# Design review: a minibinder against a DUF523 domain

The site on this DUF523 domain-containing protein from Campylobacterota posed a problem of mixed chemistry. Nonpolar side chains on its strands and a neighbouring helix lay among charged residues and accessible backbone groups, so a binder had to cover greasy surface without leaving polar atoms short of partners or water. All structures and binding outcomes described here were computed, and none was measured at the bench.

Target sequence: MSKKVKVAVSACLLGQNCRYDGSNKKDESLQSVLKGCDEVIAFCPEDAILGTPRETIDIVNGRAIGNESGEDYTEWIEKYASDLCQKHPDIDMFVVKSKSPSCALSSAKHFDEEKNLIKKGEGIFTKTVQKIKPNTTIFEREGK

Starting minibinder, 81 residues: MTLEERYRELARRYPLAAVVLGMMMTSRSPAEIRRLAAEIRAEGSPEERSRIGREGQGVSGLPDDQFAEVLDLFVDFAEAQ

In silico complex, binder last:
């Protein structure tokens, strides 16, 4: 009896119009790979928390800050990630959107309080997932 | 066994490994895969092998020797294209 494969994928990579401006980044090459999966879970922390369309956010001193409102969304994004992992404890793999301040694995920009870029790294969602599921496979994709 | 038969057997026995292999094939060139395989085979710290495993050894749960076999299959399959 083969093990079922459950994958969580950034919704915009699946073609959902959930980027900040209502666009998507559908990754056409993912479709054939995902056909081999038993369950595909779409997620988008920023759409769930801020809606679509929405203000952009930046990571400033490790905090997700809205560029128009100044609101700190960090704990909301962390809670979204923990809720997802709790609801789906058996996720085998994540496919996350690159450059996203919530989803990115290695390409999210991190700024100091003067808005100087200090590094690229994880988005808040992905950092939280790695704390909860330190051995889970994560692929980063740009999409279209 | 043919390459296709080996791939199908991998997918049957280790379905997550087959999905990860598919992901690698969509995003990396054969040369990049060979470089990764060479890095895994080279003696390195357990931390370095674990880091490499997260990106390419997303077939986690396989012993190290089986992971190398999966990479060999992927390289062979990519070269046959």

The starting binder met the target through helix 2. Its Pro15 rested against target Lys3 and Val5, Leu16 against Val5 and Asp92, and Val19 against Cys37 and Met93. Binder Val20, Met23 and Met24 gathered around target Phe139, with Met23 also reaching Leu30, Val33, Met93, Val95 and Arg141. Binder Thr26 touched target Ser29 and hydrogen-bonded to Arg141.

Each candidate carried one substitution and was compared with the incumbent, the best design at that point.

## Helix 2 and the adjoining end of helix 1

V19E scored below the incumbent. The binder's valine had lain against target Cys37 and Met93, whereas the glutamate variant could not be placed reliably. The cost of bringing a charge against these sulfur-containing side chains was a plausible cause.

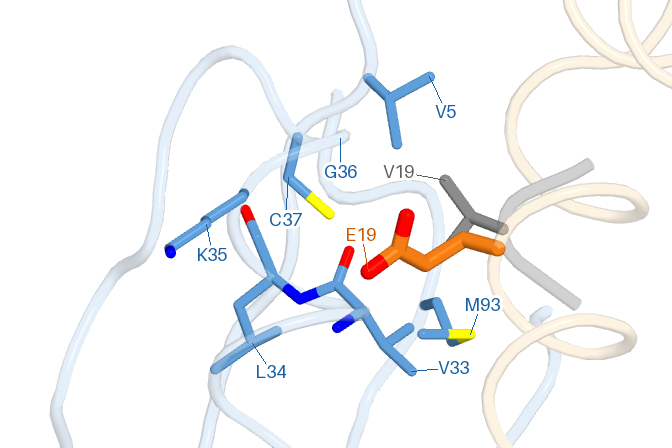
V19E overlaid on the earlier pose near target Val33, Cys37 and Met93, with the old side chain gray, the new one orange and target residues blue. Only one of the repeated predictions is pictured each time, with dashes for its possible hydrogen bonds; the text follows the consensus of the predictions, so the two can differ.

R12T, in helix 1, scored about level with the incumbent and was not kept. Binder Arg12 had made no persistent contact, and threonine only grazed target Ser2. Binder Thr26 stopped packing against target Ser29, at no evident cost.

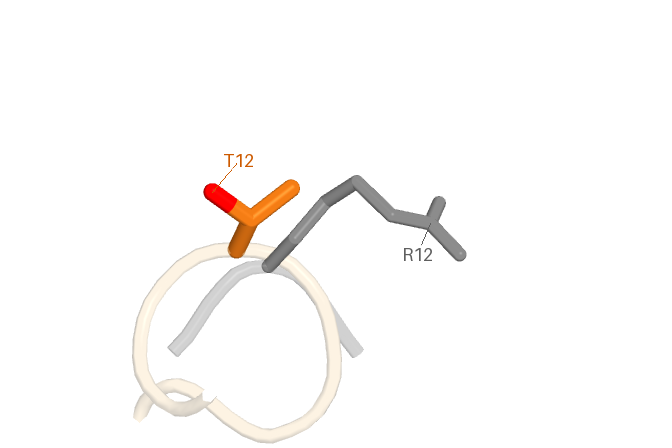
R12T, with no target residue near enough to be drawn.

With P15Q, the candidate scored below the incumbent. Proline had sat early in helix 2 against target Lys3 and Val5, and no dependable pose emerged for glutamine. A flexible polar chain may have been a poor replacement for the compact ring.

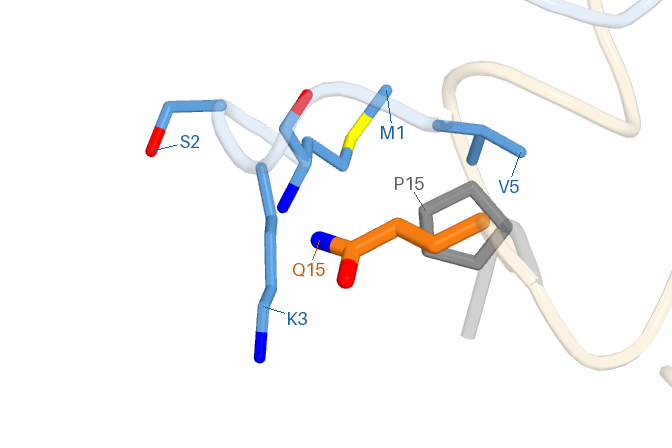
P15Q beside target Met1, Ser2, Lys3 and Val5.

V19T scored far above the incumbent and took its place. Threonine kept valine's contact with target Met93 but not Cys37, and the binder shifted on the site. Binder Gln57 and Val59 now reached target Phe139, and Thr26 gained a backbone hydrogen bond to target Arg141, while Pro15 eased away from target Val5. Threonine resembles valine with a hydroxyl replacing one methyl. No hydrogen bond from that hydroxyl to the target appeared, so the benefit probably came from the new seating.

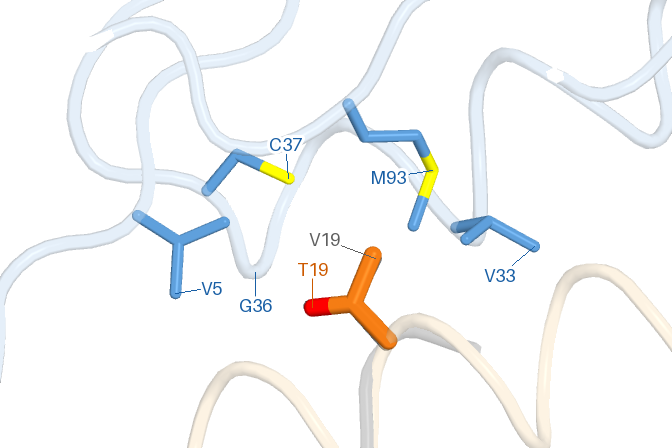
V19T among target Val5, Val33, Gly36, Cys37 and Met93.

L16E, made on the Thr19 design, scored far below it. In the shifted pose, binder Leu16 had lain against target Asp92 and Met93, but the glutamate variant yielded no trustworthy arrangement. It likely sacrificed nonpolar packing while bringing two negative charges together.

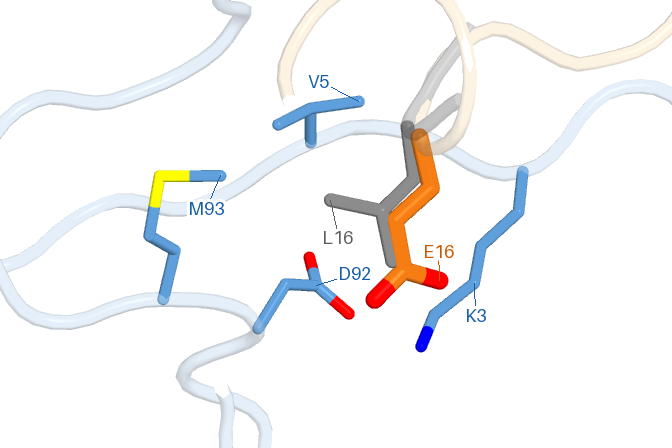
L16E overlaid on the earlier pose, near target Lys3, Val5, Asp92 and Met93.

## Helix 4, the following loop and the start of helix 2

Q57A, in helix 4, scored above the incumbent and was carried forward with V19T. Glutamine had leaned on target Phe139, while alanine only brushed Phe139 and Glu140. Elsewhere, binder Val20 gained packing against target Met93, and binder Leu62 formed a backbone hydrogen bond to target Thr137. Trimming the side chain may have let its surroundings settle closer.

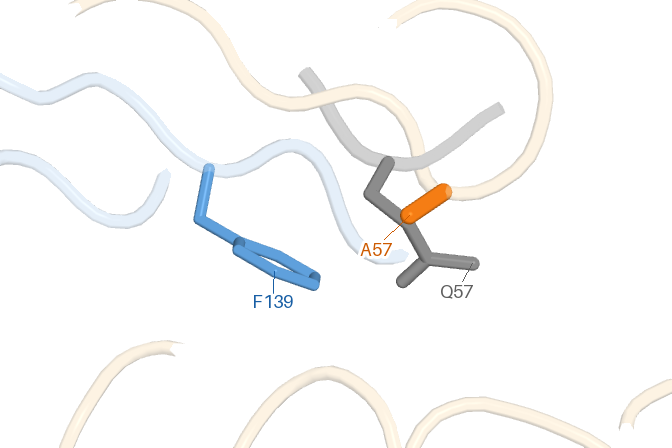
Q57A beside target Phe139, with the old binder overlaid on the new pose.

The P15L candidate scored far below this incumbent. Binder Pro15 by then only skimmed target Lys3 and Val5, and leucine made fuller contact with Val5, while binder Val20 traded target Met93 for Phe139. Since glutamine had also lost here, the likely lesson was that proline's small size or backbone constraint helped position helix 2.

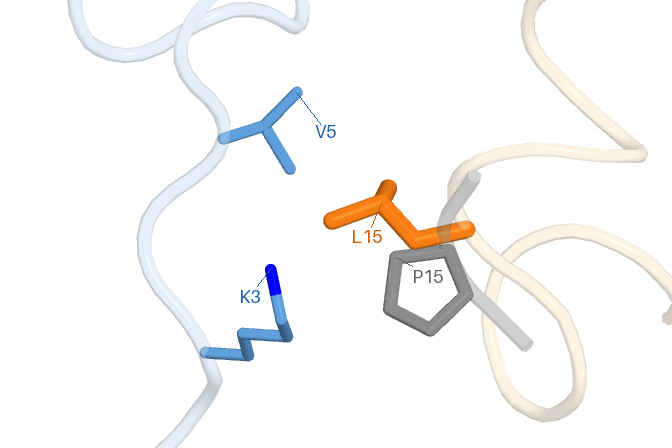
P15L next to target Lys3 and Val5.

G58N, in the loop after helix 4, scored below the incumbent. Asparagine preserved glycine's main-chain hydrogen bond with target Glu140 and added a bond to target Ser106, but binder Val20 lost target Met93. Glycine's small size and backbone freedom may have been worth more than the added bond.

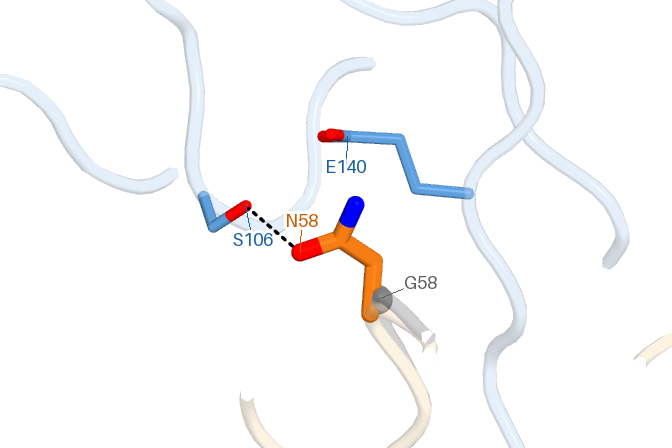
G58N with target Ser106 and Glu140.

L16K scored far below the incumbent. Lysine still touched target Asp92 but formed no salt bridge, and both it and binder Val20 were out of contact with target Met93. With either charge failing at this position, the loss of leucine's nonpolar packing looked a better explanation than repulsion alone.

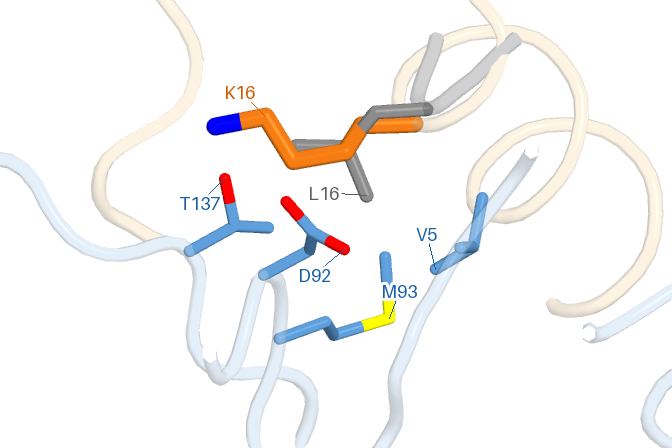
L16K among target Val5, Asp92, Met93 and Thr137.

R12Q scored roughly even with the incumbent, which stayed. Neither arginine nor glutamine held a lasting contact from helix 1, in keeping with the neutral result for threonine.

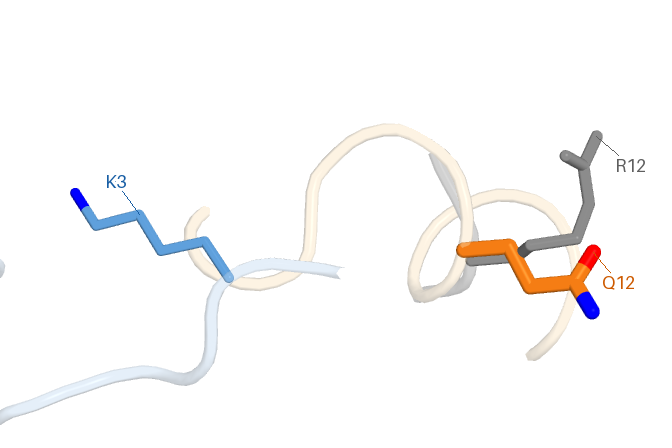
R12Q near target Lys3.

The loop substitution S60Y scored below the incumbent. Serine had touched target Leu105 and paired backbone to backbone with Ile138. Tyrosine retained both interactions, added packing against target Gln130 and Ile138, and hydrogen-bonded to the backbone of Pro134. These contacts did not explain the decline.

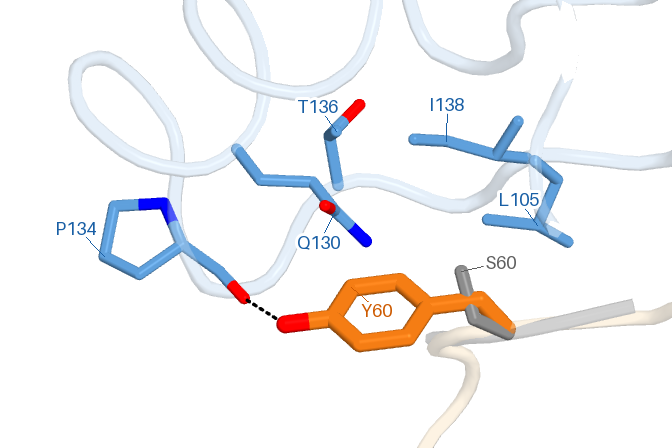
S60Y with target Leu105, Gln130, Pro134, Thr136 and Ile138.

## The middle of helix 2 and the outlying helices

G22E scored above the incumbent and was retained alongside V19T+Q57A. The glycine in helix 2 had scarcely reached target Val33. Glutamate packed against that valine and formed a salt bridge with target Lys3, apparently suiting a spot where nonpolar surface met a positive charge. Replacing glycine may also have steadied the helix.

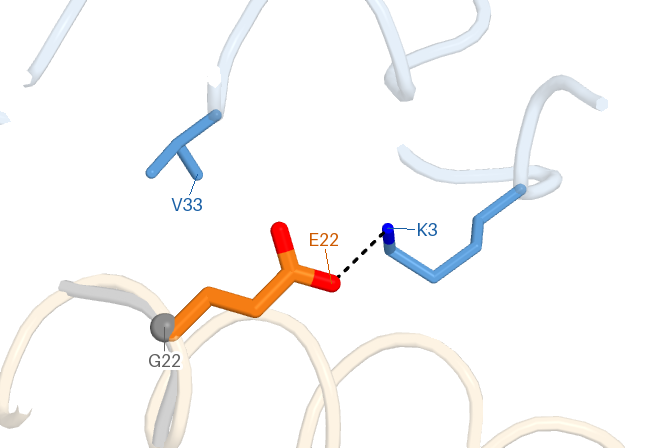
G22E beside target Lys3 and Val33.

R8E scored on a par with the new incumbent and was not adopted. This helix 1 position had no stable target contact with either side chain, which probably explained why reversing its charge mattered so little.

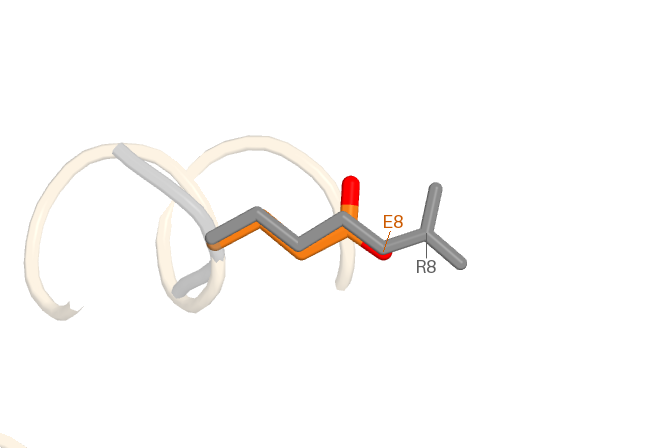
R8E, with no target residue within drawing range.

For Q66E, in helix 5, the candidate scored about level, leaving the incumbent in place. Neither the amide nor the acid engaged the target consistently.

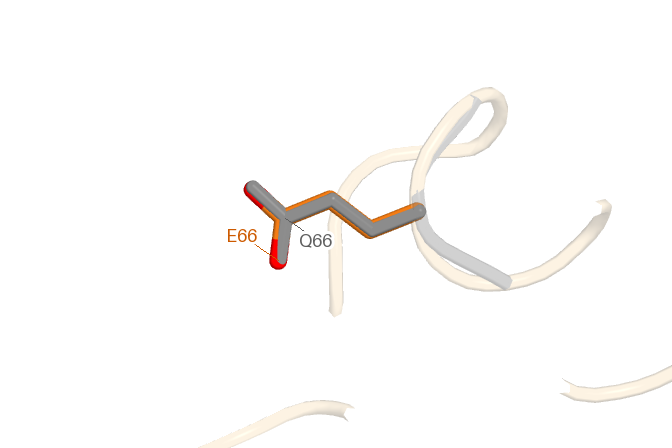
Q66E, with no target residue close enough to show.

## The helix 2 face over target Met93

L16Y scored far below the incumbent. Tyrosine touched and hydrogen-bonded to target Asp92 but gave up leucine's contact with Met93, and binder Met23 stopped packing against target Arg141. As with lysine, engaging the aspartate seemed a poor exchange for an aliphatic fit against the methionine.

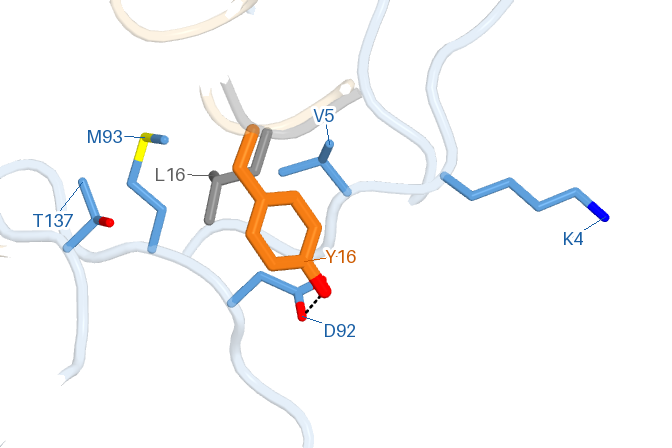
L16Y among target Lys4, Val5, Asp92, Met93 and Thr137.

T19F scored below the incumbent. Threonine had packed only against target Met93, whereas phenylalanine also reached Lys3, Val7, Val33 and Cys37, and binder Met23 gained contact with Met93. The wider contacts did not account for the loss. Taken with the glutamate and valine results, it suggested that a small, uncharged, somewhat polar residue let the helix sit best.

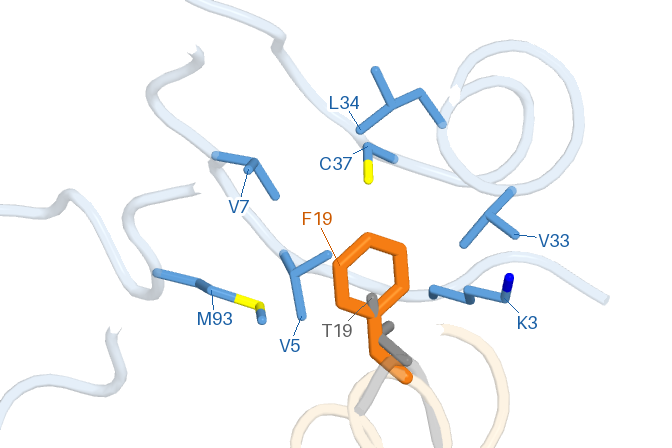
T19F surrounded by target Lys3, Val5, Val7, Val33, Leu34, Cys37 and Met93.

## The interface as a whole

The best design was V19T+G22E+Q57A, which scored far above the start and had a confidently predicted interface.

Final sequence: MTLEERYRELARRYPLAATVLEMMMTSRSPAEIRRLAAEIRAEGSPEERSRIGREGAGVSGLPDDQFAEVLDLFVDFAEAQ

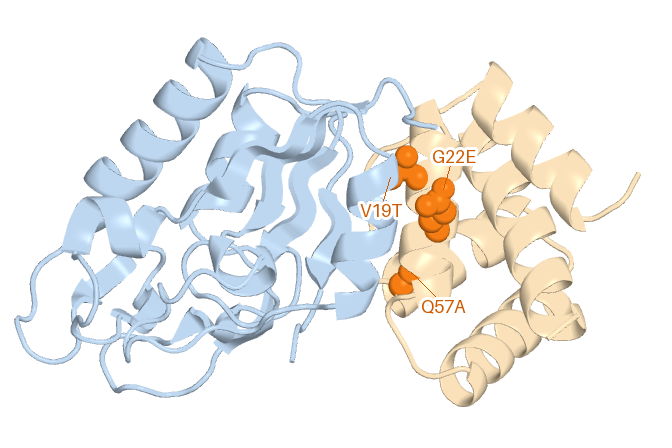
The final complex, with the target pale blue, the binder pale orange and side chains that differ from the start as orange spheres.

The predictions favored a largely nonpolar helix 2 face with closely matched side chains: proline at binder position 15, leucine at 16 and threonine at 19, the latter two against target Met93. At its margin they preferred Glu22, within reach of target Lys3. Binder Met23 and Met24 covered target Phe139, Met23 also met Leu30, Val33 and Val95, and binder Thr26 hydrogen-bonded to target Ser29 and Arg141, although these three binder positions were never varied.

The other part of the predicted interface relied mainly on backbone hydrogen bonds, from binder Gly58, Ser60 and Leu62 to target Glu140, Ile138 and Thr137 respectively, with binder Val59 against Phe139. Small residues were favored here: alanine at 57, glycine at 58 and serine at 60. The substitutions tried at binder positions 8, 12 and 66 made little difference.

The predictions argued against replacing binder Pro15, placing a charge at 16 or an acid at 19, enlarging Gly58, or introducing aromatic rings at 16, 19 or 60, even where the larger side chain touched more of the target.